Student: What surface does the binder cover on NrdR, the transcriptional repressor from Candidatus Woesebacteria? Here are the sequences.

Target: MDCPFCGSSQIMVSNSRPNSKRNKIWRRRKCLECNNTFTTYENINLNYLTVIKKSGKKERFSRIKLYASIYHSSLDKKGVDRGDASLFTEKIVSEVEGVLLNLRRKSVSTGEIKETVLKILRKRSPDTFLRYLAYWEGVDQRKLLSSVRRYFIEK

Starting minibinder: QDDEVQKLLTAEVDNLEDILEAAVMALQAVIKFRKNRYKGEPSEEYEKIRDLADEATKKFIKFMKKQQ

Co-folded model of the target and the binder:
């Protein structure tokens, strides 16, 4: 890879560490030409996962779609800072990806992804949990009430 | 729908069922607005619905903290 500051290919790794879930590797890199440092991240791309919809149709896992669904759930608040919402969403998506990776499977259902997101959100932001759940249950009020009782009130 | 939510939020309700109903109704209003192809800058109607959802979810979360 080339230095983002001067374009030199003389790059060394000065430090490496995995994250706590060992699904990402943080690397500090130093350019030997200009002495600037920068950070790179390595992670397993989950695009090998097949997502099975309720209809039986199949699609590839999309990190972007997952991110968008959580991010939009966190925006419908008064006075929300979009930068904070973005950083929060990144933390949730990274945690979801860690769980999906540890299933050791090539396919998951949309329901399994939803449950993973809801379990994480219940702990980290009950507000976003309710908003995300409402997004996925749609406009059916009785179904939404039932789901809130199941996932938030009842264990 | 948002008039019904406002009635629930302004009423002195102490039970979980009514507080949850207000939260769910308010969140449904936000979702319904977004599904209707929300195309850019927030409208005054959207902001009103958003603020009702904020109030309803805060009441629900506050009530749940008291139960612990």
């Amino acid at each position: 890879m080339d230095c983002p500051f001067c374009g030199s290919s003389q790059i060394m790794v000065s430090n490496s560490r995995p994250n706590s879930k060992r699904n990402k590797i943080w690397r500090r890199r130093k350019c030997l030409e200009c002495n600037n440092t920068f950070t790179t991240y390595e992670n397993i791309n989950l695009n090998y996962l097949t997502v099975i919809k309720k209809s039986g149709k199949k699609e590839r896992f999309s990190r972007i779609k997952l991110y968008a669904s959580i991010y939009h759930s966190s925006l419908d608040k008064k006075g929300v800072d979009r930068g904070d919402a973005s950083l929060f969403t990144e933390k949730i998506v990274s945690e979801v990806e860690g769980v999906l990776l540890n299933l050791r499977r090539k396919s998951v259902s949309t329901g399994e992804i939803k449950e993973t997101v809801l379990k994480i959100l219940r702990k980290r932001s009950p507000d976003t949990f309710l908003r995300y759940l409402a997004y996925w249950e749609g406009v059916d009020q009785r179904k939404l009430l039932s789901s809130v009782r199941r996932y938030f009130i009842e264990k | 729908q948002d008039d019904e939510v406002q009635k629930l939020l302004t009423a002195e309700v102490d039970n979980l069922e009514d507080i949850l109903e207000a939260a769910v109704m308010a969140l449904q209003a936000v979702i319904k607005f977004r599904k209707n192809r929300y195309k850019g800058e927030p409208s005054e109607e959207y902001e009103k619905i958003r603020d009702l959802a904020d109030e309803a979810t805060k009441k629900f979360i506050k009530f749940m903290k008291k139960q612990q």

Tutor: The binder's second and third helices cover a largely hydrophobic helical surface, running from target L130 to I153, and a charged edge at D76, K77 and K78. Residues numbered above 68 are always the target's, and the rest are the binder's. All structures and changes in binding here are predictions, not measurements.

Student: What happens with L27T and I61F?

Tutor: The mutant is less likely to bind, by the model. In the starting baseline, L27 rests on target L130, R131 and A134, and I61 on P126 and D127. The mutant cannot be placed reliably. Threonine may underfill its site, or phenylalanine crowd its own.

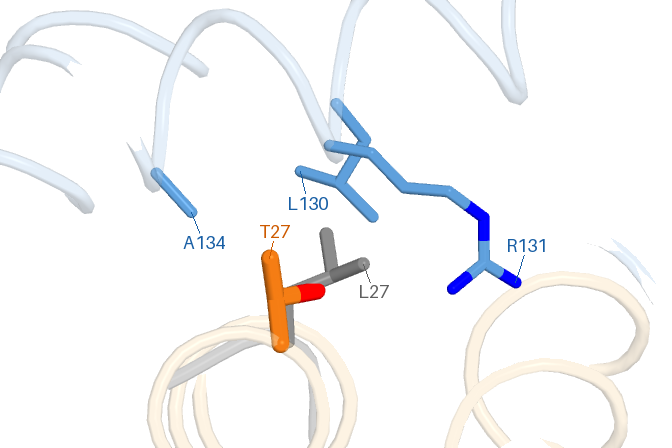
Binder L27T beside target L130, R131 and A134, with the old side chain gray, the new one orange and target residues blue. These views use one predicted model apiece and draw its polar contacts as dashes; a bond that most other predictions lack is treated as absent in the text.

Student: And L20A with I61V?

Tutor: Predicted binding hardly changes. Alanine keeps target V148 but loses L145, which binder E21 now touches, perhaps compensating. Valine preserves isoleucine's contacts. The baseline stays.

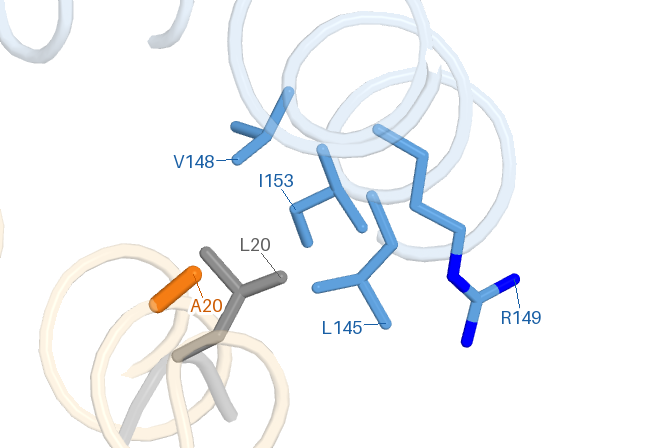
L20A with target L145, V148, R149 and I153.

Student: How about E21K and D51R?

Tutor: The mutant is about as likely to bind, by the model. Position 21 only grazes target Q141 with either charge, and position 51 loses a faint touch on K78. Both seem peripheral here, and neither mutation is kept.

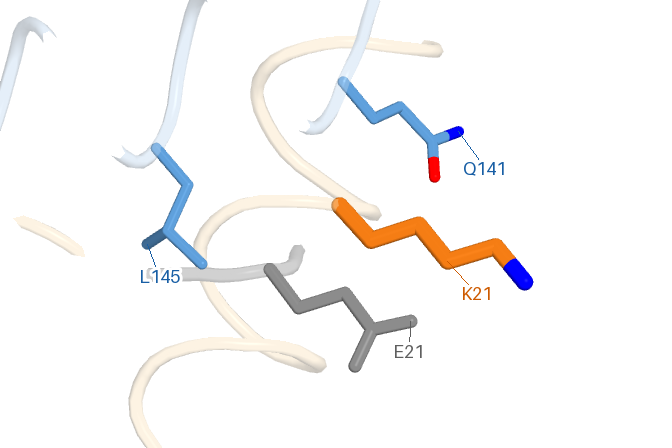
E21K with target Q141 and L145.

Student: What do R34Y and F60I do?

Tutor: They are expected to hurt badly. R34 forms a salt bridge with target D76 and a hydrogen bond to H72's backbone, while F60 lies against L130 and F152. Removing both charge and ring leaves no dependable arrangement, so the blame cannot be divided.

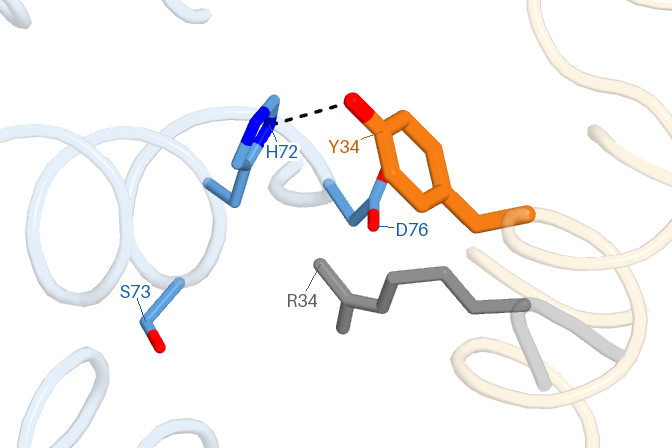
R34Y with target H72, S73 and D76.

Student: What about E17D with N36G?

Tutor: This pair is expected to help, and becomes the baseline. The shorter aspartate retains the salt bridge to target R149, and position 36 makes no lasting contact either way. Binder Q28 shifts from V139 to Q141, but the contacts don't clearly explain the gain.

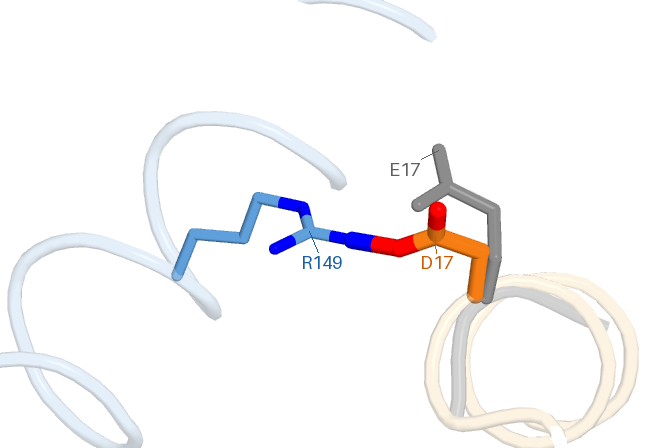
E17D with target R149.

Student: Suppose we add L27E and F60L.

Tutor: Binding becomes far less likely, by the model, and no trustworthy complex emerges. Glutamate puts charge where leucine met target L130 and A134, which is probably costly. Position 60 also gives up a ring that spans L130, V148, F152 and I153 in this baseline.

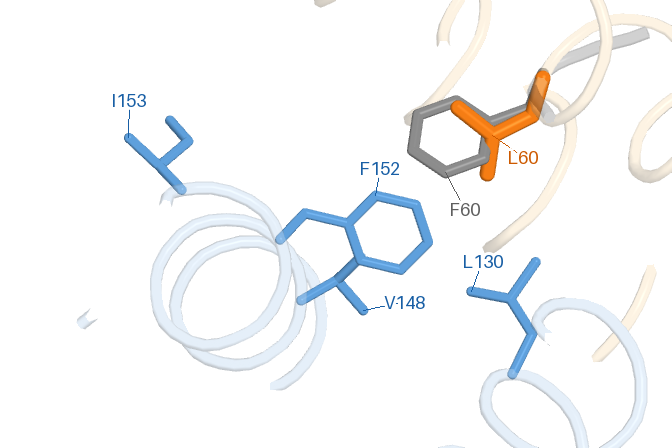
F60L with target L130, V148, F152 and I153.

Student: And Q28S with K35R?

Tutor: They are expected to help greatly, giving a new baseline. Serine preserves the hydrogen bond to target G138's backbone and the contact with Q141. Where K35 had no steady partner, arginine bonds to Y135's backbone and leans on V139. Binder V24 and I31 also gain contacts. Arginine's reach and serine's compactness may both contribute.

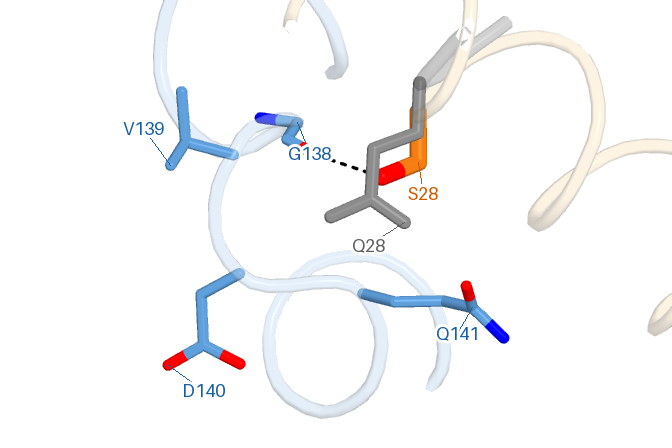
Q28S with target G138, V139, D140 and Q141.

Student: How do L16I and R50F fare?

Tutor: By the model, the mutant is less likely to bind. Isoleucine still meets target I153, and phenylalanine still covers D76, K77 and K78. However, binder V30 and R34 stop packing against D76. A nonpolar ring may suit this charged edge poorly, despite new polar contacts nearby.

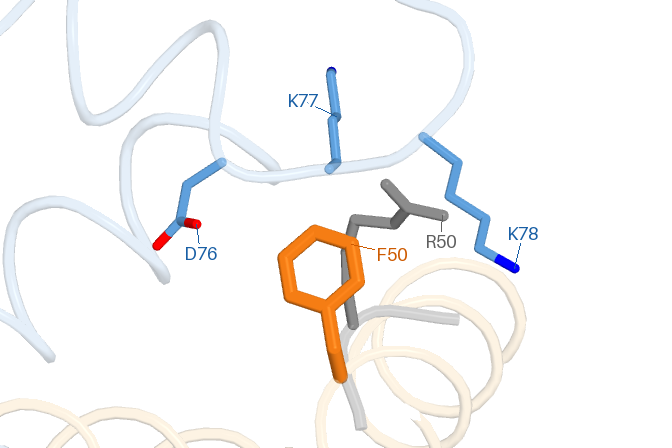
R50F with target D76, K77 and K78.

Student: What about R50K with M64L?

Tutor: Expect them to hurt. Lysine lets go of the target's D76 to K78 stretch, and leucine keeps F152 but misses I153, which methionine reaches. Either loss could matter.

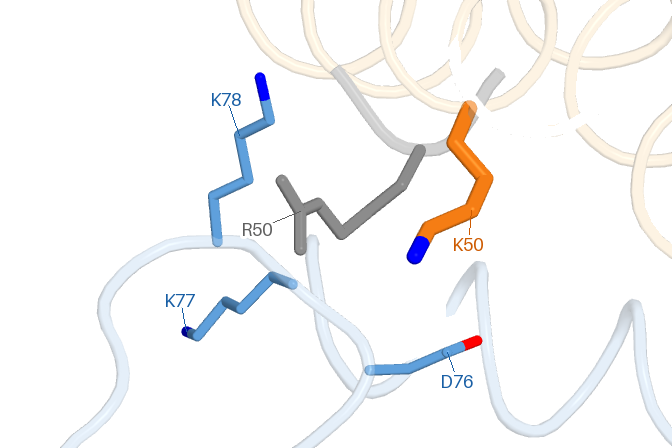
R50K with target D76, K77 and K78.

Student: And R50K with R34E instead?

Tutor: That is predicted to be roughly neutral, and is not kept. Neither new side chain holds the target, so R34's salt bridge to D76 goes, as does binder Y46's hydrogen bond there. These contacts seem dispensable here, which casts suspicion on M64L in the previous mutant without proving it responsible.

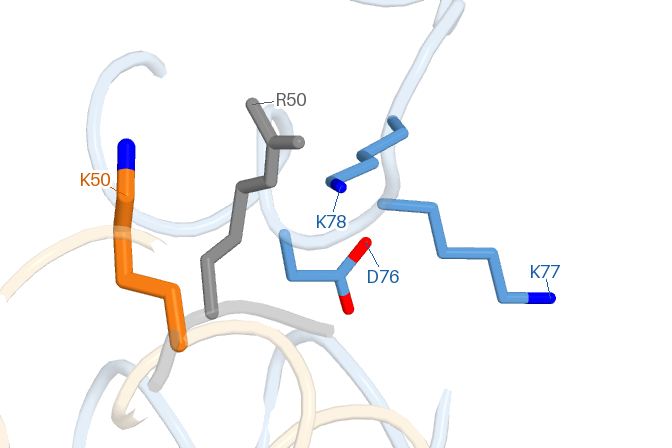
R50K with target D76, K77 and K78.

Student: What if L20A comes with K32Q?

Tutor: The model makes binding less likely. L20 now nestles among target L145, V148, R149 and I153, a patch alanine scarcely reaches. Glutamine loosens K32's contact with V139, and binder F60 and M64 lose I153. L20A was tolerated earlier, so its partner or the changed baseline may matter.

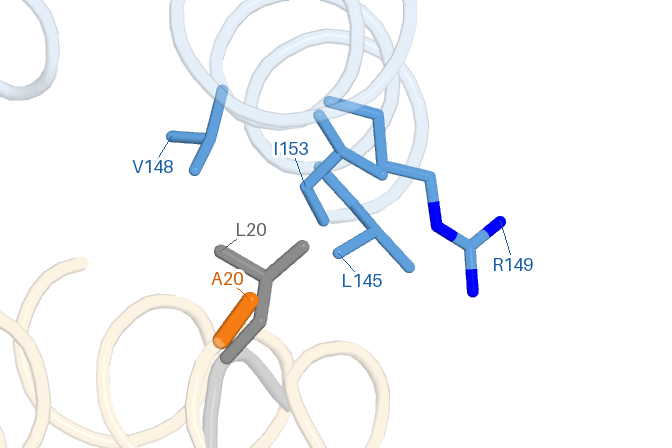
L20A with target L145, V148, R149 and I153.

Student: And L20K with D51K?

Tutor: These are expected to hurt severely, and the binder finds no convincing placement. Lysine at 20 brings charge to a greasy patch beside positive target R149, a plausible cause. Position 51 only brushes K78, and turning it positive was tolerated before.

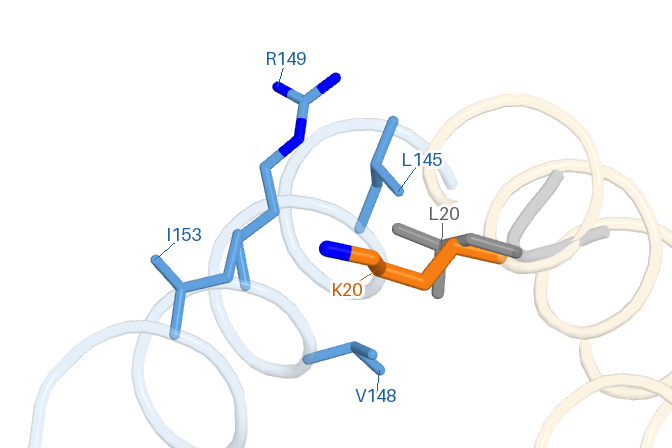
L20K with target L145, V148, R149 and I153.

Student: How about L16V, M25L and D51L together?

Tutor: That mutant is less likely to bind, by the model. Valine nearly loses target I153, while L25 keeps methionine's contact with Q141. L51 settles against K78, and binder R50 stops packing on K77 and K78. Thinner coverage at either end could be responsible.

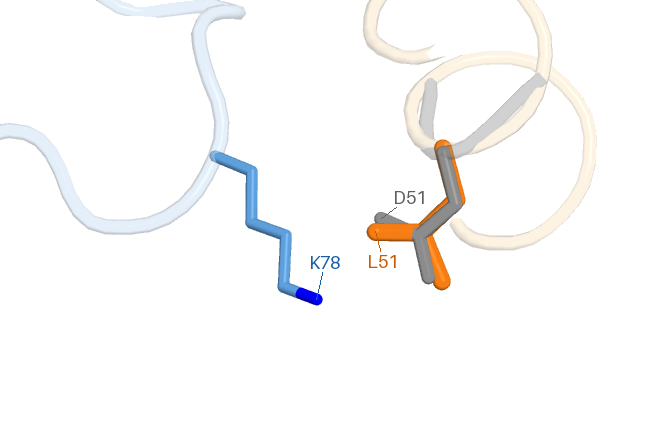
D51L with target K78.

Student: What comes of Y46W and F60I?

Tutor: They are expected to hurt. Tryptophan touches target D76 without tyrosine's hydrogen bond. Isoleucine retains only F152, losing L130, V148 and I153. Since that hydrogen bond vanished earlier at little predicted cost, the missing phenylalanine ring is the likelier cause.

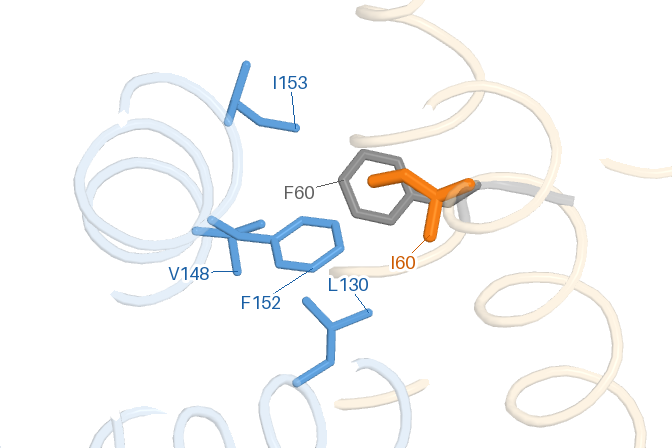
F60I with target L130, V148, F152 and I153.

Student: And L16Y with K32F?

Tutor: Binding is much less likely, by the model. The rings still touch target I153 and V139 respectively, but binder S28 loses its bond to G138, R35 leaves V139, and M64 leaves I153. The added bulk may displace these neighbours.

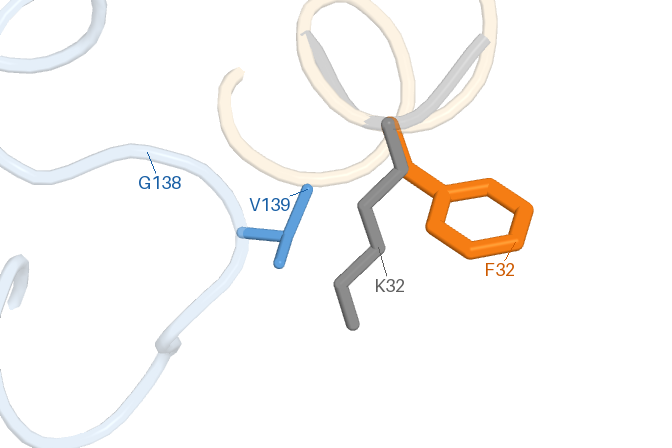
K32F with target G138 and V139.

Student: What about I31V, K58D and K66E?

Tutor: Together they are expected to help, and all enter the baseline. Valine keeps target A134 and G138. Unlike K58, aspartate forms a salt bridge with K77, though it sits near negative D127. Position 66 stays out of contact. Binder E47 and D51 gain bridges to K78, while several D76 contacts fade. Better charge matching with the target's lysines may explain the gain, but no mutation is isolated.

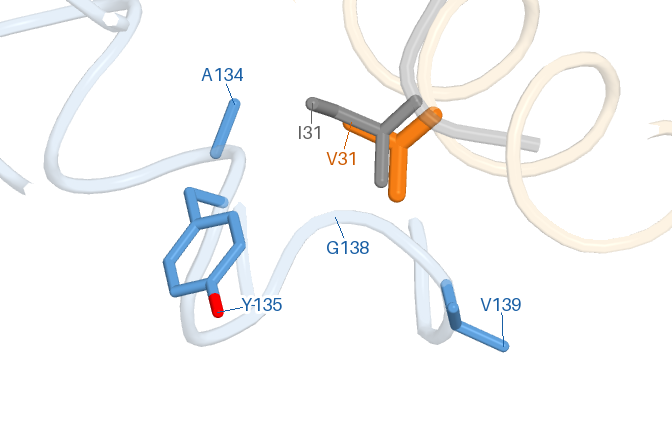
I31V with target A134, Y135, G138 and V139.

Student: What do V13T and T57I change?

Tutor: Predicted binding is about level, so the baseline stands. Loop position 13 has no steady partner either way. Isoleucine trades threonine's hydrogen bond to target R131 for packing on D127 and R131, keeping L130, apparently an even exchange.

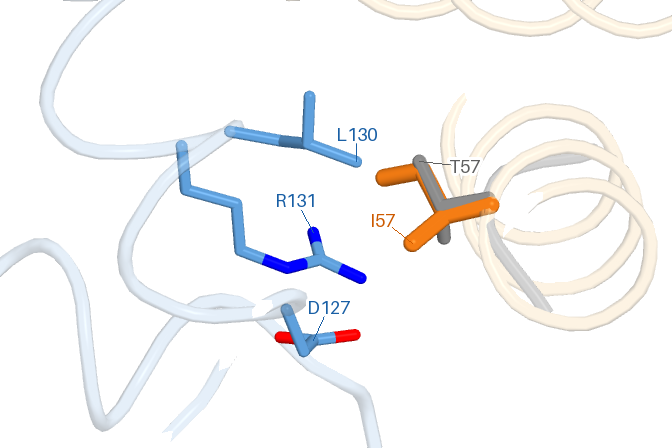
T57I with target D127, L130 and R131.

Student: And A53D with T57Y?

Tutor: They are expected to hurt a great deal, and the complex becomes too uncertain to read. A53 only skims target R131, and T57 sits against L130 and R131. Tyrosine may be too large there, or aspartate awkward next to acidic binder D54.

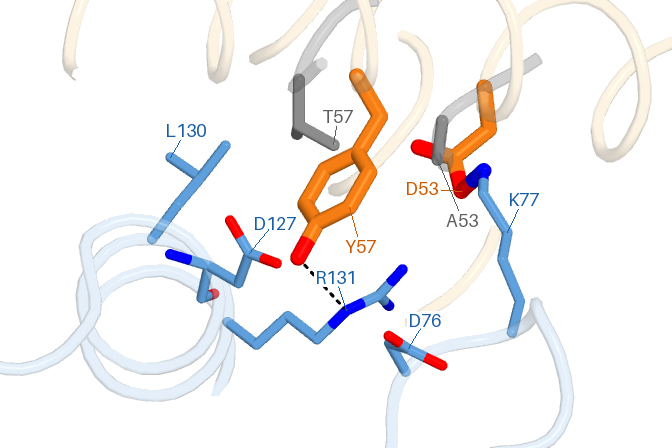
T57Y and A53D with target D76, K77, D127, L130 and R131.

Student: How do R35W and M64V turn out?

Tutor: The model rates binding less likely. Tryptophan rests against target Y135 but gives up arginine's backbone hydrogen bond and its V139 contact. Valine still touches F152, so the clearer loss is at 35, though both may contribute.

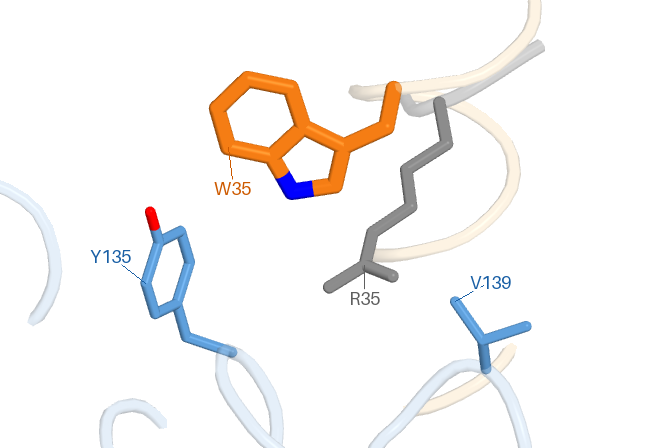
R35W with target Y135 and V139.

Student: Which design is best overall?

Tutor: The baseline carrying E17D, Q28S, I31V, K35R, N36G, K58D and K66E. By the model, it is far more likely to bind than the start, and its interface is predicted with confidence.

Final design: QDDEVQKLLTAEVDNLDDILEAAVMALSAVVKFRRGRYKGEPSEEYEKIRDLADEATDKFIKFMKEQQ

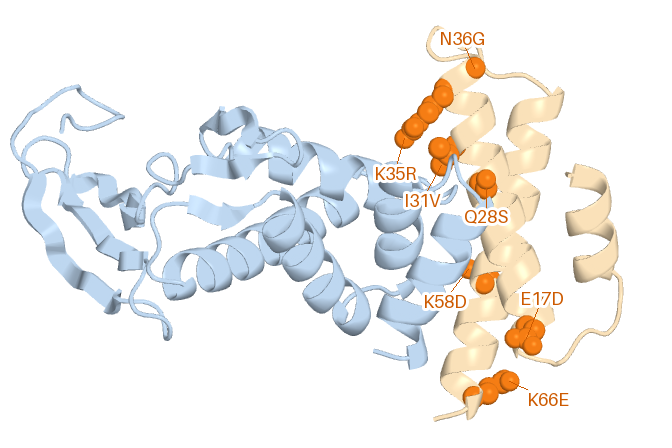
The final complex, with the target pale blue, the binder pale orange and side chains that differ from the start as orange spheres.

Student: So what does this target want from a binder?

Tutor: The predictions favor a hydrophobic centre with well-matched polar edges, though mutations always came in groups, so individual roles are inferred. Binder L20, V24, L27 and F60 cover target L130, A134, L144, L145, V148 and F152, with L16 and M64 flanking them. Position 60 seems to want its aromatic ring, while moderate aliphatic side chains suit 31 and 61.

At the edges, the predictions favor serine at 28 and arginine at 35, bonding to the backbone of target G138 and Y135. They also favor acids at 17 facing R149, and at 47, 51, 54 and 58 facing K77, K78 and R131. Binder contacts with D76 look more negotiable. Avoid charge at 20 or 27, and be wary of shrinking 60, replacing M64, or adding bulky rings at 16, 32, 35, 57 or 61.